# Design review: a nanobody against a Kazal domain protein

The target was a Kazal domain protein from a Flavobacteriaceae bacterium.

Target sequence: MLVSPALLMGCTANKVIEDPCLGPAKNTPCTKEYRPVCGCDNKTYSNDCTAAAAGVKSWSPGACDEE

Starting nanobody sequence: QVQLQESGGGLVAAGGSLRLSCAASGNTSNIHIMGWYRQAPGKERELVASITSPGFTYYADSVKGRFTISRDNAKNTVYLAMASLKPEDTAVYYCAARELVRDSSGRRVLGPYRYWGQGTQVTVSS

In silico complex, binder last:
Amino acid sequence: MLVSPALLMGCTANKVIEDPCLGPAKNTPCTKEYRPVCGCDNKTYSNDCTAAAAGVKSWSPGACDEE
Amino acid sequence: QVQLQESGGGLVAAGGSLRLSCAASGNTSNIHIMGWYRQAPGKERELVASITSPGFTYYADSVKGRFTISRDNAKNTVYLAMASLKPEDTAVYYCAARELVRDSSGRRVLGPYRYWGQGTQVTVSS
């Protein structure tokens, strides 16, 4: 079993390797318009603005298949 | 349980091009997002680009317009085409991948583990 380099051993303070899908959440105000997208995290967001505000880096149009 | 193997690194003159490859092997059926990171000496490892299994991409601002990520799902391989290379692009480039897993309610969500390759050196000379 390989130990991921993303599991920092405490040698460098507070550095987090950026996730390929989820970045920092933002306080962007969004409309309540429902135009769903499926985020790279496989969650359905109500619109692209809400996906971006959650820190999602990419998405596809439409709800995720299981939702 | 997933192994990632990078290839294609090397020495290239500024303005030149390279194409990196990352082949995934093992239990690859649930791999969803793959990406490239890089780490220059004395710097943090940073995300360069990522691509989802359906093909939706992300690029860091520093590489937009110069780098292209692509994916061959049949070969479980992701590529990074790097053009207009600058000395600032000099780094070890790492491939990474994350799976979808089912949670307790049966929803497919990003799993907790991130797989890494060993890295391939890219050196851009001026």

All structures and binding effects here were computed, and only experiments could confirm them.

## CDR3 near target Glu67, Asp19 and Asp41

The first candidate carried p.Arg107Asn, at a CDR3 arginine that only grazed target Glu66 and Glu67. Binding held about steady, per the model, and the starting design remained the template, the best design so far and the basis for the next mutation. Asn107 made no lasting contact with the target. Although arginine complements glutamate in charge, such a fleeting encounter had probably contributed little.

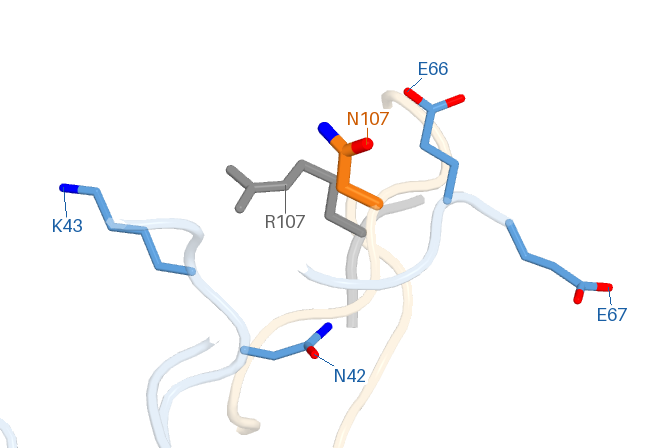
The site of p.Arg107Asn, with the old side chain in gray, the new one in orange, and target Asn42, Lys43, Glu66 and Glu67 in blue. Each close-up shows one of several predicted models, with close polar atoms joined by dashes; the text follows the consensus of the predictions, so the two can differ.

The mutation p.Arg98Lys changed a CDR3 residue that lay against target Asp19 and Pro20 and formed a salt bridge with Asp19. Our model estimated that it boosted binding, and this candidate became the template. Lys98 kept the salt bridge and the Pro20 contact. Binder Arg114 gave up its own bridge to Asp19 for hydrogen bonds to the backbone of target Ile17 and Glu18, while binder Leu110 gained a backbone-to-backbone hydrogen bond with target Asp41. Lysine's smaller charged tip may have satisfied Asp19 while letting the surrounding loop settle more favorably.

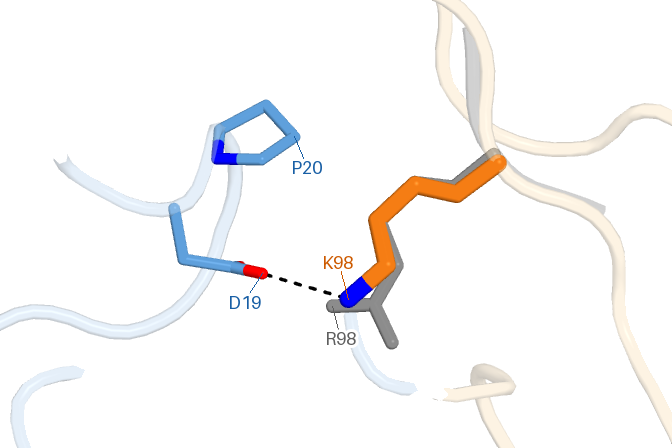
The mutation p.Arg98Lys beside target Asp19 and Pro20.

The next candidate combined p.Thr57Asn in CDR2 with p.Leu110Trp in CDR3. Thr57 had only brushed target Ser58, whereas Leu110 rested on target Cys21 and Asp41 and bonded to the latter's backbone. The pair severely impaired predicted binding and was dropped. The model could not place the nanobody reliably, so the new contacts were unknown. A bulky indole may have crowded the site beside Asp41, but neither mutation was tested alone.

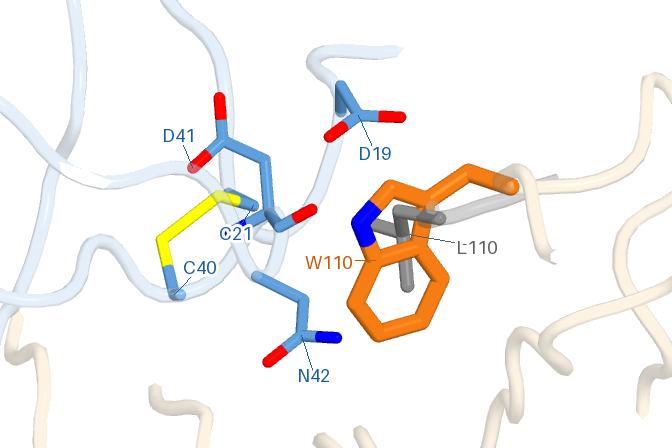
The mutation p.Leu110Trp laid onto the template's pose, near target Asp19, Cys21, Cys40, Asp41 and Asn42.

## CDR2 at target Pro20 and CDR3 at target Asn42

In CDR2, p.Ser50Met replaced a serine that touched target Pro20 and hydrogen-bonded to its backbone. The computed binding call was a gain, and Met50 entered the template. The hydrogen bond disappeared, but methionine lay against both Pro20 and target Cys40. Binder Thr57 also gained a backbone hydrogen bond to target Ser58, while binder Ile33 lost touch with target Cys21. Proline and cysteine offer a largely nonpolar surface, and covering it with a flexible hydrophobic chain was probably worth more than serine's polar bond.

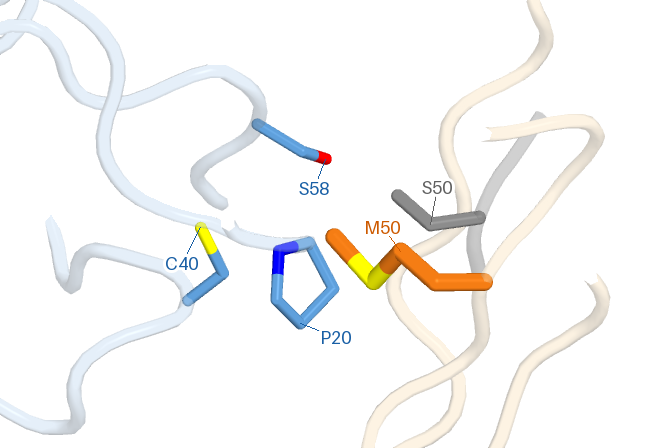
The mutation p.Ser50Met with target Pro20, Cys40 and Ser58.

The CDR3 mutation p.Arg108Lys altered a residue that hydrogen-bonded to target Asn42 through its backbone and leaned on target Glu67. With lysine there, modelled binding stayed about level, and the template kept its arginine. Lys108 preserved the Asn42 bond but lost the Glu67 contact, which suggested that this contact was dispensable, at least while the side chain remained long and positive.

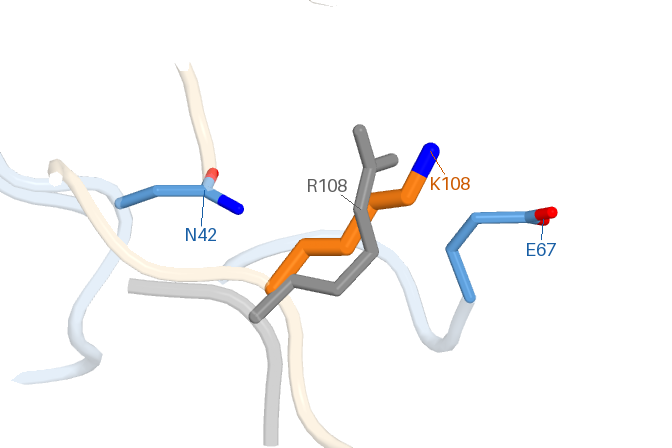
The mutation p.Arg108Lys near target Asn42 and Glu67.

With p.Met50Phe, an aromatic ring replaced the CDR2 methionine that covered target Pro20 and Cys40. Our model estimated that this diminished binding, so Met50 stayed. Phe50 retained those partners and also reached target Cys21, Lys57 and Ser58, while a salt bridge between binder Arg102 and target Glu67 was lost. Touching more of the target thus did not ensure a better fit. The rigid ring may have shifted the nanobody where methionine could bend to follow the surface.

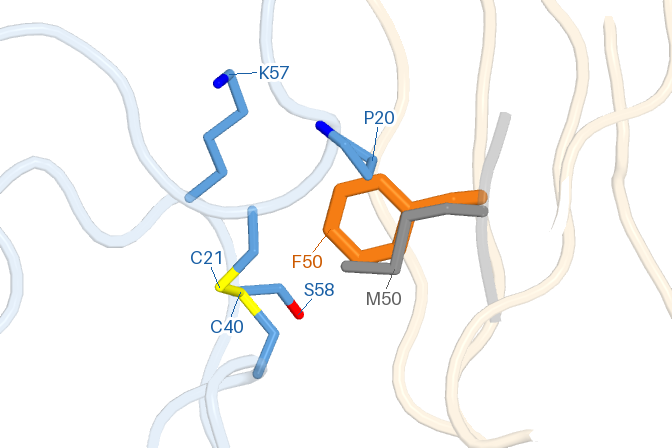
The mutation p.Met50Phe among target Pro20, Cys21, Cys40, Lys57 and Ser58.

## The target's Lys57 to Ser60 stretch and Asp19 loop

Another candidate changed the CDR2 aromatics together, with p.Phe56Pro and p.Tyr58Arg. Phe56 had sat against target Cys38, Trp59 and Ser60, and Tyr58 against target Lys57. Predicted binding fell steeply, and neither mutation was kept. No dependable pose emerged. Proline could have distorted the loop, and arginine could have been repelled by Lys57, but their effects could not be separated.

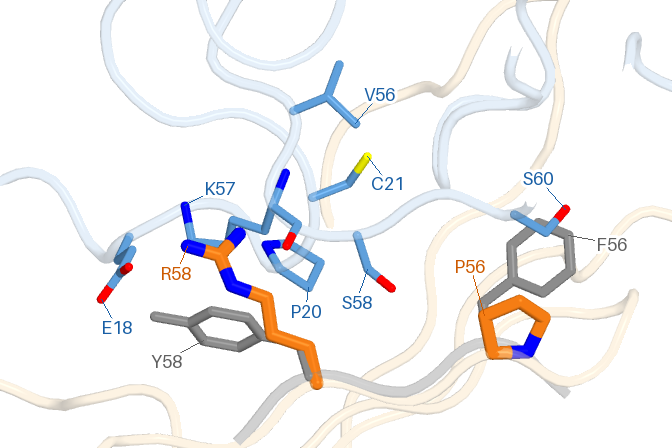
The mutations p.Phe56Pro and p.Tyr58Arg laid onto the template's pose, with target residues including Pro20, Lys57, Ser58 and Ser60.

The mutation p.Lys98Arg restored the original CDR3 residue where lysine had bridged to target Asp19 and touched Pro20. The model's binding call was a large loss, and Lys98 remained. Arg98 made the same kinds of contact, and binder Arg114 regained its bridge to Asp19. Elsewhere, however, binder Arg45, Leu47 and Val109 came away from target Ile17, Lys57 and Lys43, respectively. Since the charge was unchanged, the likely cost lay in accommodating arginine's larger head group, with effects spreading across the interface.

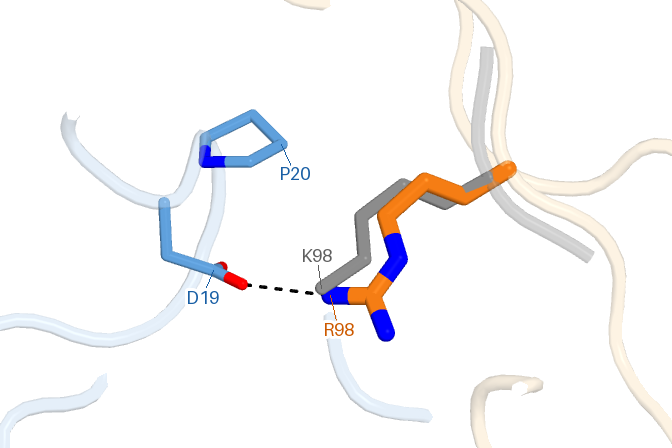
The mutation p.Lys98Arg beside target Asp19 and Pro20.

Next, p.Phe56Val in CDR2 was paired with p.Arg114Pro in CDR3. Phe56 had contacted target Cys38, Trp59 and Ser60, while Arg114 touched target Ile17 and hydrogen-bonded to the backbone of Ile17 and Glu18. Binding rose, per the model, and both mutations joined the template. Val56 settled against target Ser58 and Trp59, Pro114 had no persistent target contact, and binder Arg45 lost its contact with Ile17. These contacts did not explain the gain. Valine may have suited the local backbone, or proline may have stiffened CDR3, but neither could be credited alone.

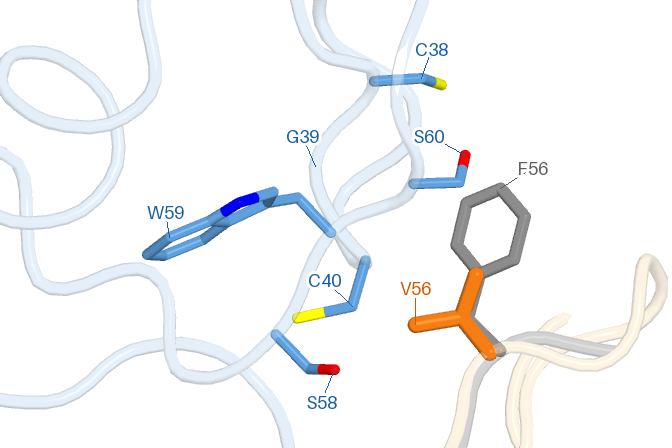
The mutation p.Phe56Val with target Cys38, Gly39, Cys40, Ser58, Trp59 and Ser60.

In CDR1, p.Ile33Val shortened a side chain that rested on target Pro20. Our model estimated that binding was essentially unchanged, and the template retained Ile33. Val33 still reached Pro20, so isoleucine's extra carbon appeared to add little.

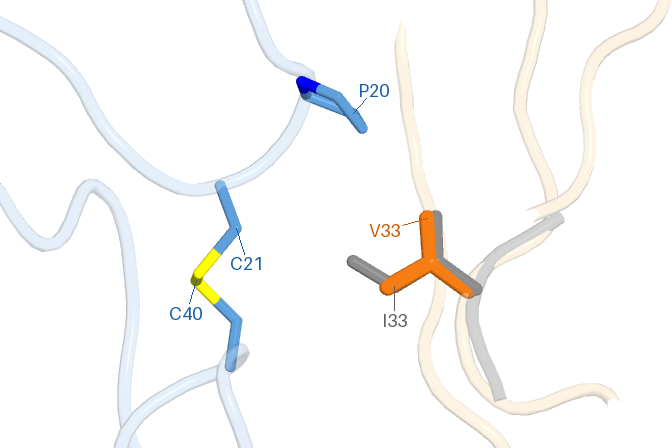
The mutation p.Ile33Val near target Pro20, Cys21 and Cys40.

## CDR3 along target Asp41 to Lys43

The mutation p.Leu110Ser put a small polar residue in place of the CDR3 leucine that lay against target Asp41 and shared a backbone hydrogen bond with it. It greatly impaired predicted binding and was not carried forward. Ser110 kept both the bond and the contact, so the pattern of contacts did not account for the loss. Leucine's nonpolar bulk may have shielded the hydrogen bond from water or supported the loop's shape.

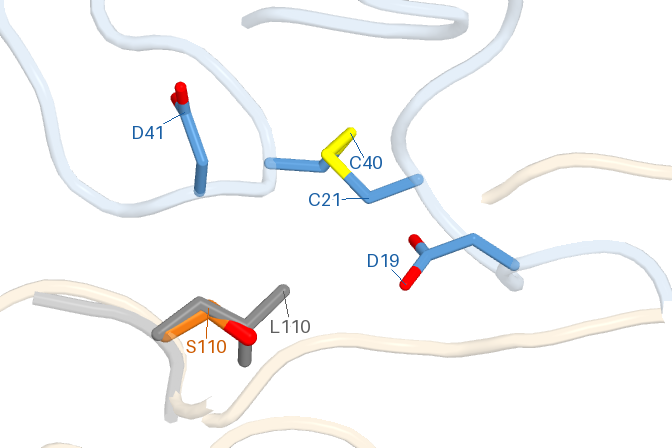
The mutation p.Leu110Ser with target Asp19, Cys21, Cys40 and Asp41.

Nearby, p.Arg108Ile replaced an arginine whose only steady contact in this template was its backbone hydrogen bond to target Asn42. The computed call was a large loss of binding, and Arg108 stayed. The model found no trustworthy arrangement for the complex. Because lysine had been tolerated, the position may have needed a positive charge or a flexible, unbranched stem. Isoleucine branches next to the backbone and could have disturbed the geometry of that bond.

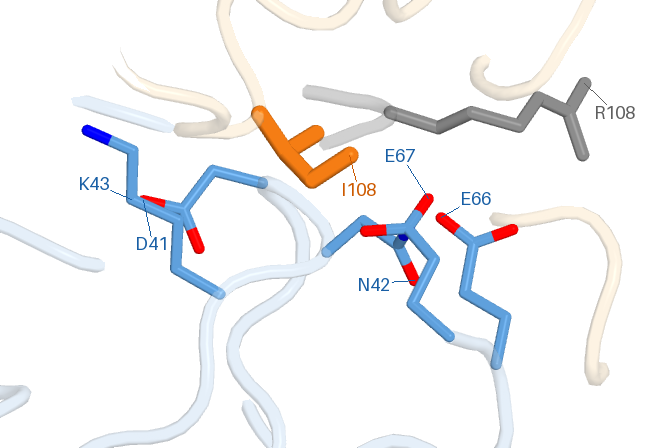
The mutation p.Arg108Ile laid onto the template's pose, near target Asp41, Asn42, Lys43, Glu66 and Glu67.

A further candidate joined p.Tyr58Arg to p.Leu110Ser, changing the CDR2 tyrosine on target Lys57 and the CDR3 leucine on target Asp41. Binding dropped sharply, per the model, and the template was unchanged. The pose was too uncertain to assign contacts. Ser110 alone had already caused a large predicted loss, so this result could not show whether Arg58 did harm of its own.

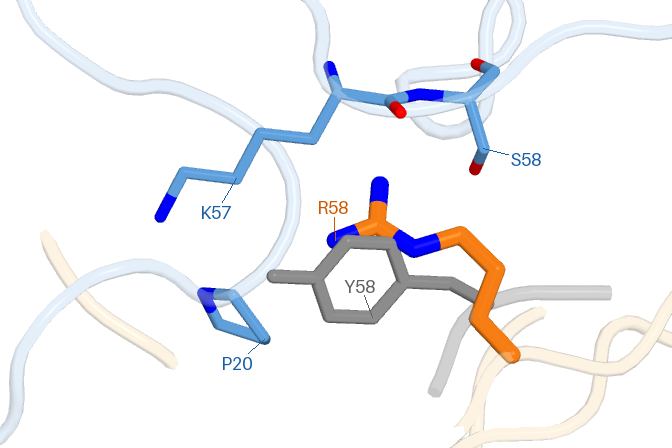
The mutation p.Tyr58Arg with target Pro20, Lys57 and Ser58.

The CDR3 mutations p.Arg108Glu and p.Val109His came together. Arg108 had bonded through its backbone to target Asn42, and Val109 had lain against target Lys43. Our model estimated that the pair greatly diminished binding, and both were discarded. The nanobody could not be positioned with confidence. Glutamate may have been repelled by target Glu66 and Glu67, consistent with a preference for positive charge at binder position 108, though histidine could also have fitted poorly beside Lys43.

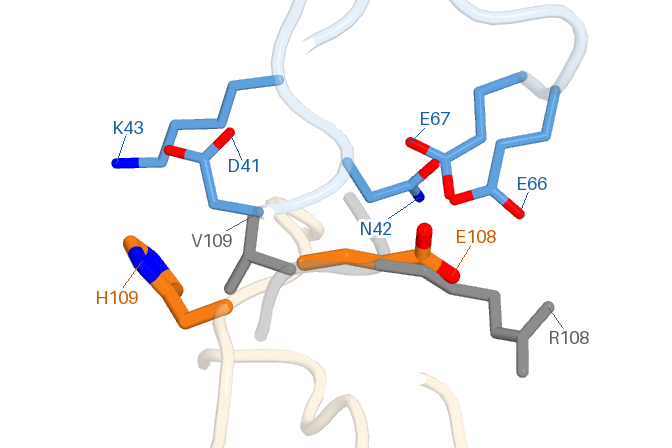
The mutations p.Arg108Glu and p.Val109His laid onto the template's pose, near target Asp41, Asn42, Lys43, Glu66 and Glu67.

## Around target Lys57 and Pro20

The mutation p.Tyr58Phe removed the hydroxyl from the CDR2 ring that rested on target Lys57. It hardly moved predicted binding, and the template kept Tyr58. Phe58 maintained the contact, suggesting that the ring provided the packing and the hydroxyl mattered little.

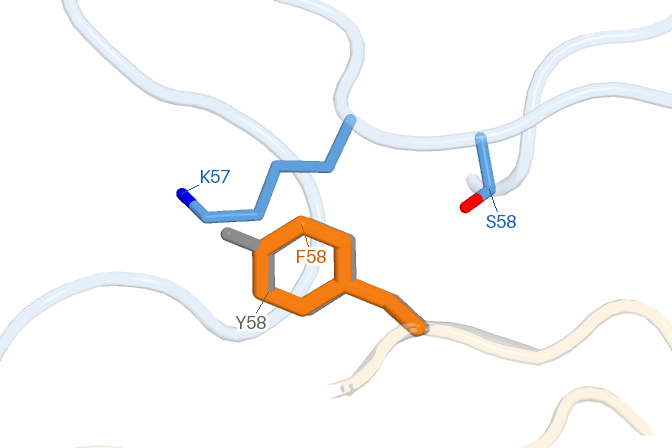
The mutation p.Tyr58Phe beside target Lys57 and Ser58.

The combination of p.Met50Ser and p.Lys98Arg restored starting residues in CDR2 and CDR3. Met50 had covered target Pro20 and Cys40, while Lys98 bridged to target Asp19 and touched Pro20. The predicted binding call was a large loss, and the template stood. Ser50 recovered its hydrogen bond to the Pro20 backbone and Arg98 kept the salt bridge, but neither packed against Pro20. Binder Leu47 also left target Lys57, and binder Thr57 lost its bond to target Ser58. Polar bonds apparently could not replace the close fit around Pro20, in agreement with the earlier single mutations, although each reversion's share here was unknown.

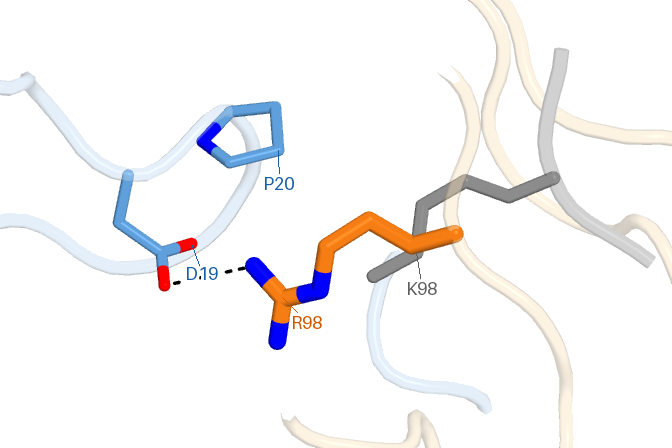
The mutation p.Lys98Arg with target Asp19 and Pro20.

## The whole interface

The best design carried p.Ser50Met, p.Phe56Val, p.Arg98Lys and p.Arg114Pro. It was predicted to bind far better than the starting nanobody, and its interface was modelled with confidence.

Final sequence: QVQLQESGGGLVAAGGSLRLSCAASGNTSNIHIMGWYRQAPGKERELVAMITSPGVTYYADSVKGRFTISRDNAKNTVYLAMASLKPEDTAVYYCAAKELVRDSSGRRVLGPYPYWGQGTQVTVSS

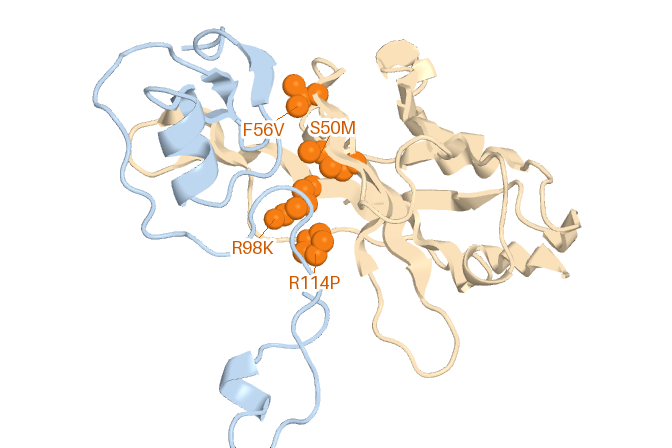
The final complex, with the target in pale blue, the binder in pale orange and the side chains that differ from the start as orange spheres.

The predictions favored a binder that fitted closely around target Pro20 and paired a positive charge with Asp19. At binder position 50, flexible, hydrophobic methionine did better than small serine or rigid phenylalanine. At position 98, lysine beat arginine in both directions of the swap. Position 33 accepted isoleucine or valine, and position 58 accepted tyrosine or phenylalanine against target Lys57. Binder Val56 and Pro114 were supported only as a pair.

Along target Asp41 to Lys43, the predictions favored leucine at binder position 110 and a long, positive side chain at 108, even though both residues hydrogen-bonded through their backbones. Other contacts persisted without being tested: framework Tyr37, Glu44, Leu47 and Trp116 lined the target loop from Lys15 to Pro20, binder His32 and Thr52 met target Cys40, and binder Leu100 met target Asn42.

The binder residues most clearly worth avoiding, by these predictions, were Ser50, Phe50, Arg98, Ile108 and Ser110. Pro56, Asn57, Arg58, Glu108, His109 and Trp110 appeared only in pairs that fared poorly, which warranted caution but left their individual effects unresolved.